How does a protein grip a surface made largely of small side chains? The site considered here, on the iron transporter FeoA from Pseudomonadota, consists mainly of strands rich in alanine and valine, bordered by loops that carry several charges. A binder must find its hold among shallow nonpolar patches, backbone groups and those charged edges. Nothing here rests on a binding measurement: every structure and every effect is a prediction.

The target sequence is: MDMSRTVVPALDLVSLPRRQRATVAAIDWTRLAVPEARRLRELGFDEGVAVEVLHRASLGSGPIACRIGRMTVALRRAVAGAVHVAPATAE

The starting binder is a nanobody of 117 residues: QVQLQESGGGLVQPGGSLRLSCAASGSISSDDTVGWYRQAPGKQREPVAISLSGGRTKYAEPVKGRFTISRDNAQNKVYLQMNSLKPEDTAVYYCWLFSRSRRTLSWGQGTQVTVSS

Residues are numbered sequentially along each chain, not by an antibody scheme. Each candidate makes one substitution in the running best, initially the starting nanobody, and is compared with it.

We begin with R100D in CDR3, where the binder's Arg100 only grazes target Ala26 and Ile27. Predicted binding is greatly reduced. The complex cannot be modelled with confidence, so there are no new contacts to read. A plausible cause is that the substitution reverses a charge near the target's acidic Glu47.

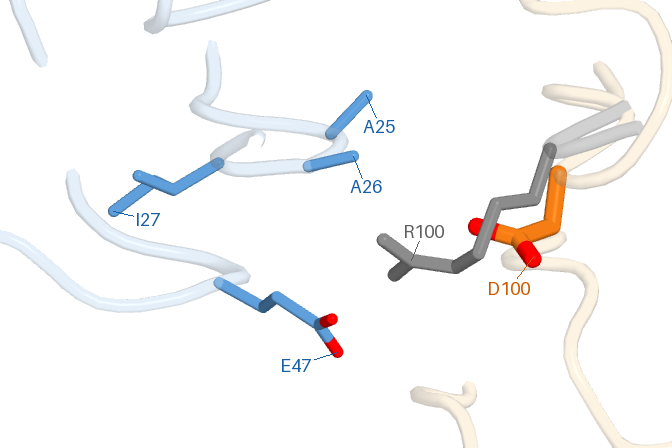
R100D is overlaid on the earlier pose near target Ala26, Ile27 and Glu47, with the old side chain gray, the new one orange and target residues blue, as in all the close-ups. The close-ups each come from a single predicted structure, whose polar contacts are dashed; the text counts only contacts that most of the models share.

W96F alters a CDR3 tryptophan that rests against target Ala25 and Ala86. This candidate is a poorer predicted binder, and its placement on the target is uncertain. Alanines offer little surface, so the binder may need the broad indole ring to cover both.

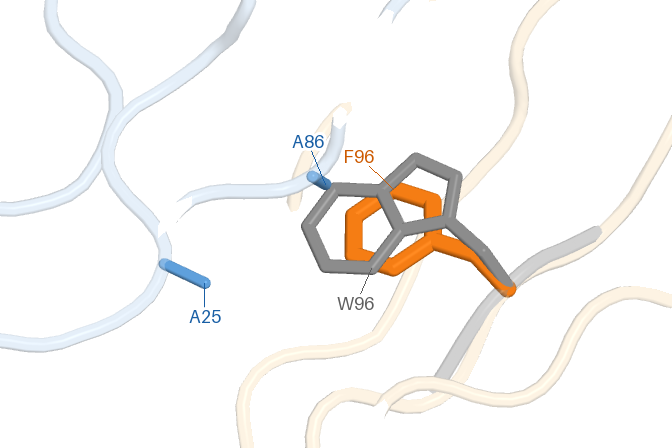
W96F is overlaid on the earlier pose beside target Ala25 and Ala86.

Also in CDR3, Leu105 forms a backbone-to-backbone hydrogen bond with target Val8 and lies against Ala86 and Pro87. The substitution L105F is far inferior by the score, with no reliable pose. Phenylalanine has the same backbone groups, but its larger, rigid ring may hold the two chains too far apart to pair.

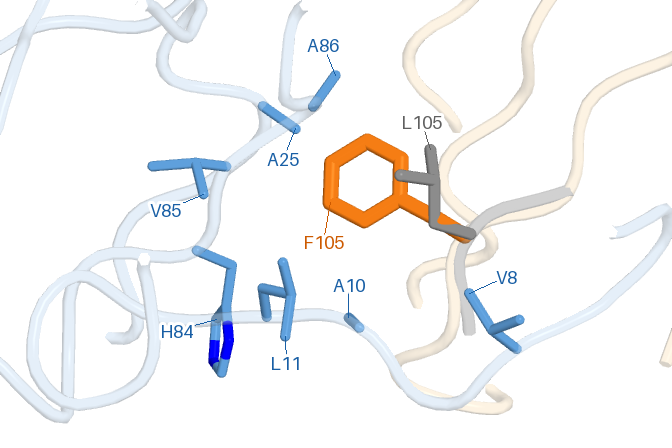
L105F is overlaid on the earlier pose among target Val8, Ala10, His84 and Ala86.

T33V moves us to CDR1, where Thr33 touches target Ala25 and hydrogen-bonds to its backbone. Predicted binding is sharply reduced. No dependable complex emerges. Valine is nearly threonine's shape with a methyl in place of the hydroxyl, which points to the hydrogen bond as the important loss.

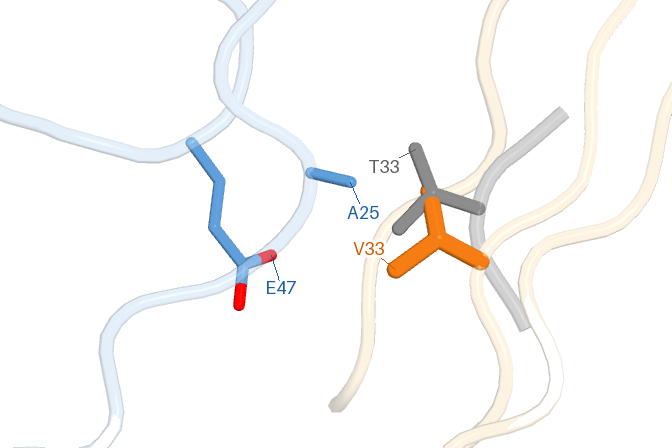
T33V is shown with target Ala25 and Glu47.

With W96I, isoleucine replaces the tryptophan that spans target Ala25 and Ala86. The result is a much poorer predicted binder, lacking a credible pose. Together with the phenylalanine candidate, this suggests that the position needs a large, flat side chain and that hydrophobicity alone is insufficient.

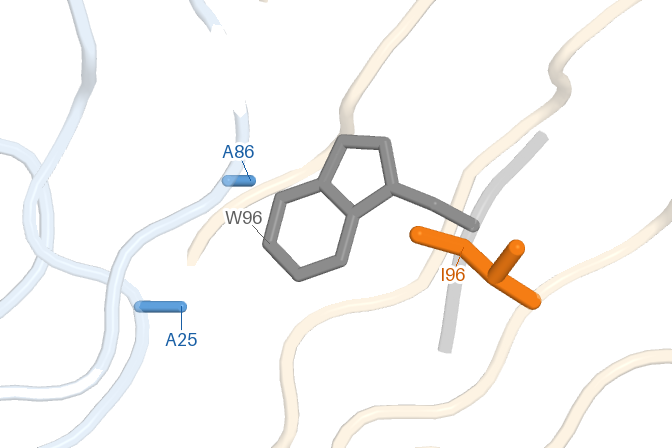
W96I is shown with target Ala25 and Ala86.

T33Q puts glutamine in place of the threonine bonded to the backbone of target Ala25. By the score it is far inferior, and the model cannot settle on a binding mode. Glutamine can form hydrogen bonds, but its polar group sits farther out. The position seems to need both the polarity that valine lacks and the short reach that glutamine exceeds.

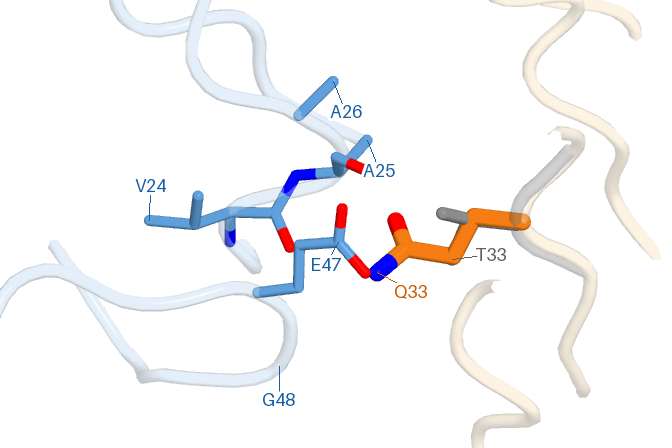
T33Q is overlaid on the earlier pose near target Val24, Ala25, Ala26 and Glu47.

In CDR2, Leu52 leans on target Glu47, and L52Y exchanges it for an aromatic residue. Predicted binding is heavily reduced. There is no trustworthy structure to inspect, but the ring may crowd Glu47, which the binder's neighbouring Ser53 holds by hydrogen bonds.

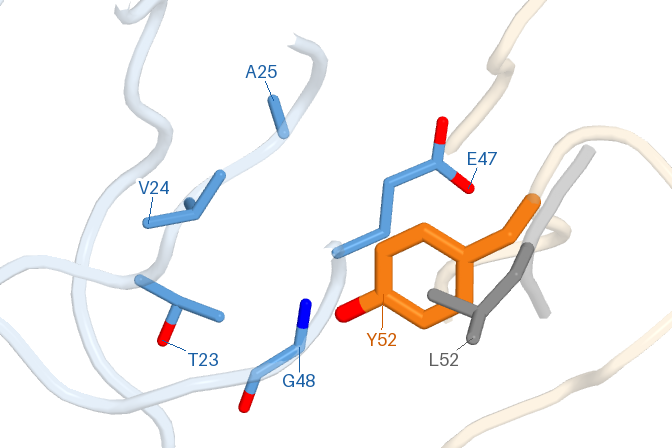
L52Y is shown near target Thr23, Ala25, Glu47 and Gly48.

K58Y changes another CDR2 residue, a lysine that hydrogen-bonds to the backbone of target Glu47 and contacts Gly48. This candidate is a far poorer predicted binder, and its orientation is unresolved. A flexible, positive side chain probably suits the acidic Asp46–Glu47 loop better than a stiff, neutral ring.

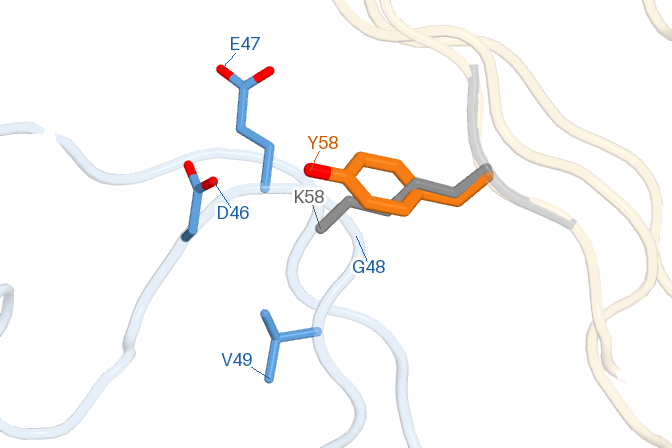
K58Y is overlaid on the earlier pose beside target Asp46, Glu47, Gly48 and Val49.

R103P concerns a CDR3 arginine that pairs its backbone with target Ala10 and forms a salt bridge with Asp28, while lying near the like charge of Arg31. Predicted binding is reduced by a wide margin, leaving no convincing pose. Proline removes the positive charge, lacks a backbone NH and restricts the loop's shape, and any of these could be responsible.

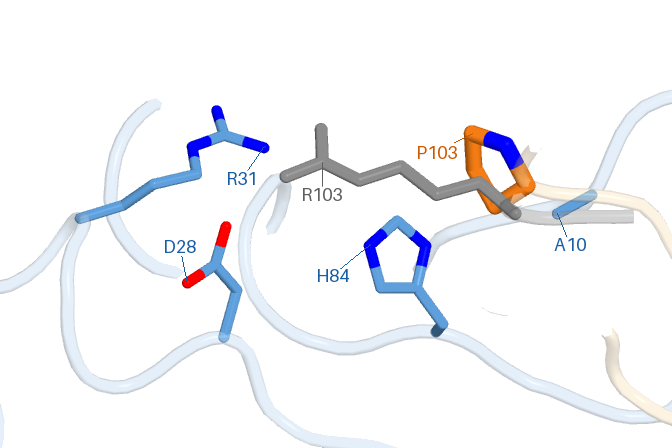
R103P is shown with target Ala10, Asp28, Arg31 and His84.

F98Y adds a hydroxyl to the CDR3 ring that sits among target Ala10, Ala25, Ala26 and His84. Predicted binding is improved, and this candidate becomes the running best. Tyr98 keeps all of those contacts and adds a hydrogen bond to His84, while the binder's Arg103 now also rests against that histidine. The likely benefit is a new polar bond gained without sacrificing the ring's fit.

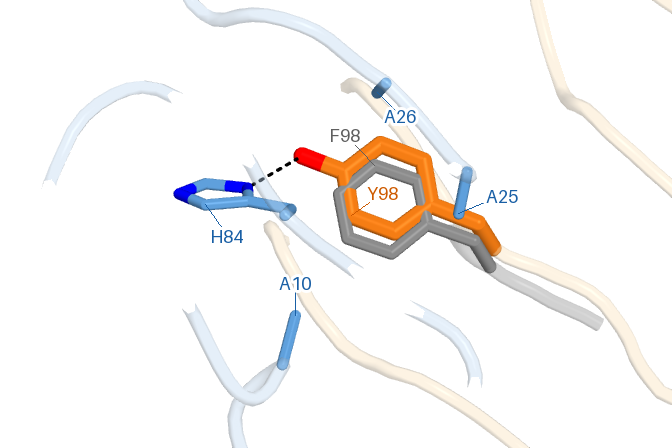
F98Y is shown among target Ala10, Ala25, Ala26 and His84.

R103K is made in this Tyr98 design, where Arg103 engages the target's Ala10 backbone, Asp28 and His84. The candidate is superior by the score, so Lys103 is carried forward with Tyr98. Lysine retains the backbone hydrogen bond, the salt bridge and the packing. Since the contacts are the same, they do not explain the gain.

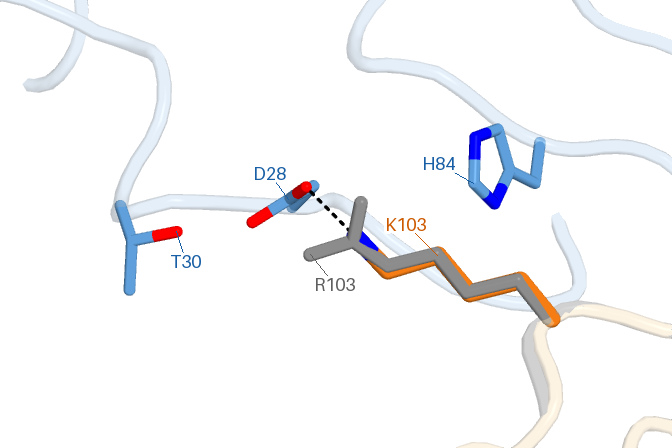
R103K is shown with target Asp28, Thr30 and His84.

Y98K replaces the tyrosine that covers target Ala10, Ala25 and Ala26 and bonds to His84. It yields a much poorer predicted binder that cannot be placed with any assurance. Lysine gives up the flat ring and brings a charge into a mostly nonpolar patch, where shedding its water would probably be costly.

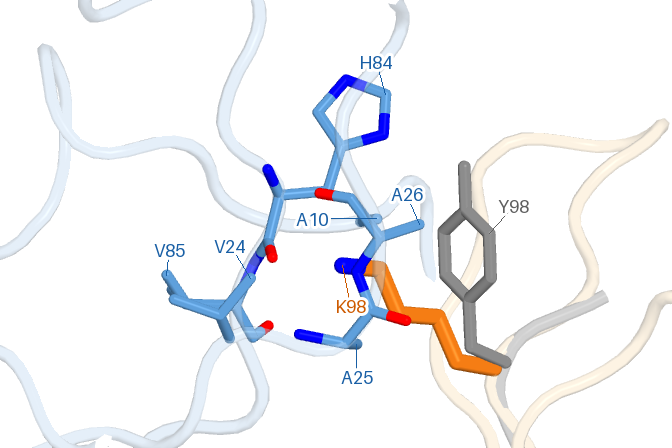
Y98K is overlaid on the earlier pose among target Ala10, Ala25, Ala26 and His84.

R100Y revisits the binder's Arg100, which in the running best now forms a salt bridge with target Glu47. Predicted binding is strongly reduced, and the pose becomes unreliable. Tyrosine, like the earlier aspartate, cannot make that salt bridge, so both results are consistent with a need for positive charge here.

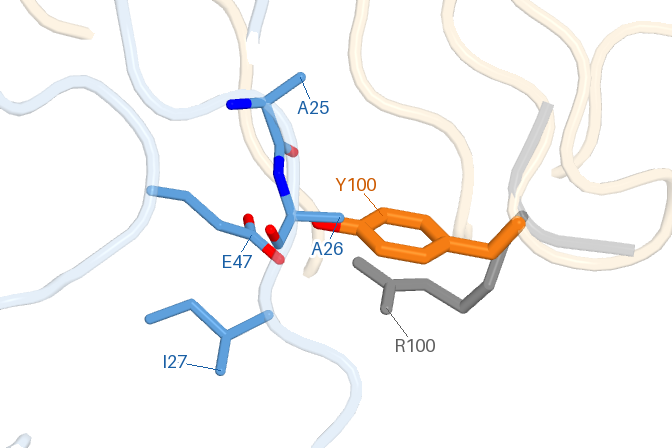
R100Y is overlaid on the earlier pose near target Ala26, Ile27 and Glu47.

I50L shifts a methyl branch in the CDR2 residue that lies against target Gly48. This candidate is inferior by the score. Leu50 hardly reaches Gly48, and although the binder's Arg56 gains a salt bridge with Glu47, other contacts disappear. Binder Thr33 stops packing against Ala25, and binder Tyr37 loses both its hydrogen bond to the Ala86 backbone and its contact with Pro87. A small change in shape appears to alter how the whole nanobody sits.

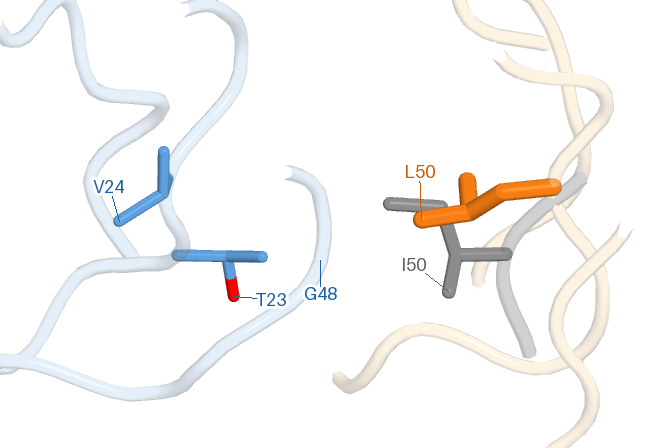
I50L is shown beside target Thr23, Val24 and Gly48.

Y98W installs a larger ring where tyrosine contacts the three target alanines and bonds to His84. Predicted binding is reduced. Trp98 still meets Ala25, Ala26 and His84, but loses the Ala10 contact and the hydrogen bond. The binder's Lys103 also lets go of the Ala10 backbone and of His84, and its Gln5 loses a hydrogen bond to target Arg5. The indole may be too wide, pushing neighbouring contacts apart.

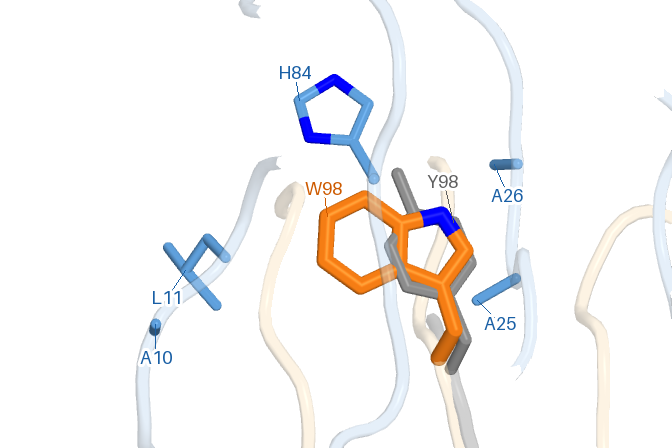
Y98W is shown among target Ala10, Leu11, Ala25, Ala26 and His84.

Y98I offers a branched aliphatic side chain to the same alanines and histidine that Tyr98 touches. By the score it is greatly inferior, and no firm pose is found. Isoleucine probably covers too little of the patch, and it cannot bond to His84. Of the residues tried here, only the aromatic ones keep a well-defined modelled complex.

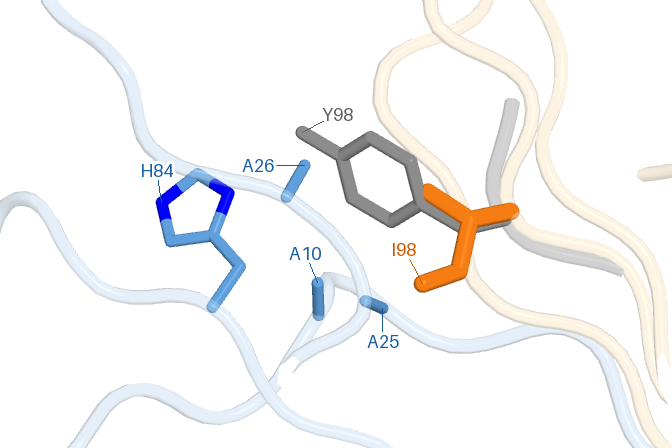
Y98I is overlaid on the earlier pose among target Ala10, Ala25, Ala26 and His84.

K103E reverses the charge of the lysine that bridges to target Asp28, contacts His84 and pairs with the Ala10 backbone. The candidate is a far poorer predicted binder, with no dependable structure. Glutamate could still make the backbone bond, so repulsion from Asp28 is the likelier cause. This fits the acceptance of arginine and lysine and the poor showing of proline.

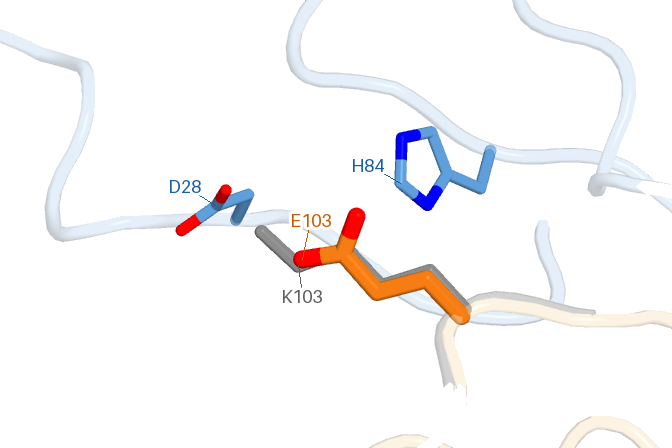
K103E is overlaid on the earlier pose beside target Asp28 and His84.

L52G removes the CDR2 side chain that leans on target Glu47. Predicted binding is greatly improved, and the candidate becomes the running best. Gly52 scarcely contacts Glu47, so direct packing does not account for the gain. Glycine may relieve crowding or let the loop bend more favorably toward the acidic residues. The crowding explanation also fits the large predicted loss with tyrosine.

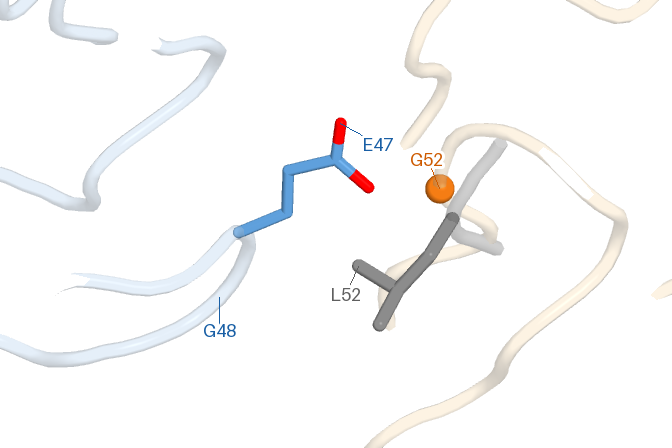
L52G is shown beside target Glu47 and Gly48.

The overall best design combines F98Y, R103K and L52G. It is a far better predicted binder than the starting nanobody, and its interface is modelled with confidence.

Its sequence is: QVQLQESGGGLVQPGGSLRLSCAASGSISSDDTVGWYRQAPGKQREPVAISGSGGRTKYAEPVKGRFTISRDNAQNKVYLQMNSLKPEDTAVYYCWLYSRSRKTLSWGQGTQVTVSS

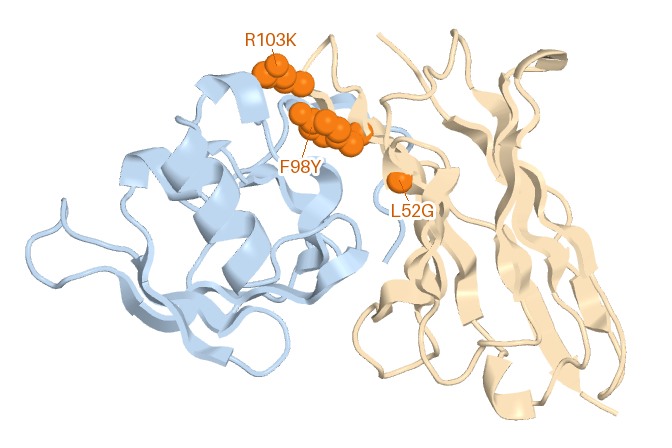
The final complex is shown with the target pale blue, the binder pale orange and the positions changed by F98Y, R103K and L52G as orange spheres.

What, then, does this target want? Over its alanine-rich strands, the predictions favor aromatic rings of the proper size: binder Trp96 across Ala25 and Ala86, and Tyr98 with its hydroxyl reaching His84. They also favor a close approach to the target's backbone, with the short, polar Thr33 at Ala25, Leu105 paired with Val8, and Ile50 against Gly48. The framework contributes as well in the model, with Tyr37 bonding to target Thr23 and Ala86 and Trp107 pairing with Thr6, although neither binder position is varied here.

At the acidic edges, the predictions favor positive charge: binder Lys103 for Asp28, Arg100 for Glu47, and Lys58, alongside the untested Arg56, for the Asp46–Glu47 loop. Position 52 fares best with no side chain at all. The changes to avoid, by these predictions, are acidic or neutral replacements for the tested basic residues, added bulk at 52 or 105, a smaller side chain at 96, a nonaromatic or oversized one at 98, and even modest changes of polarity or shape at 33 and 50.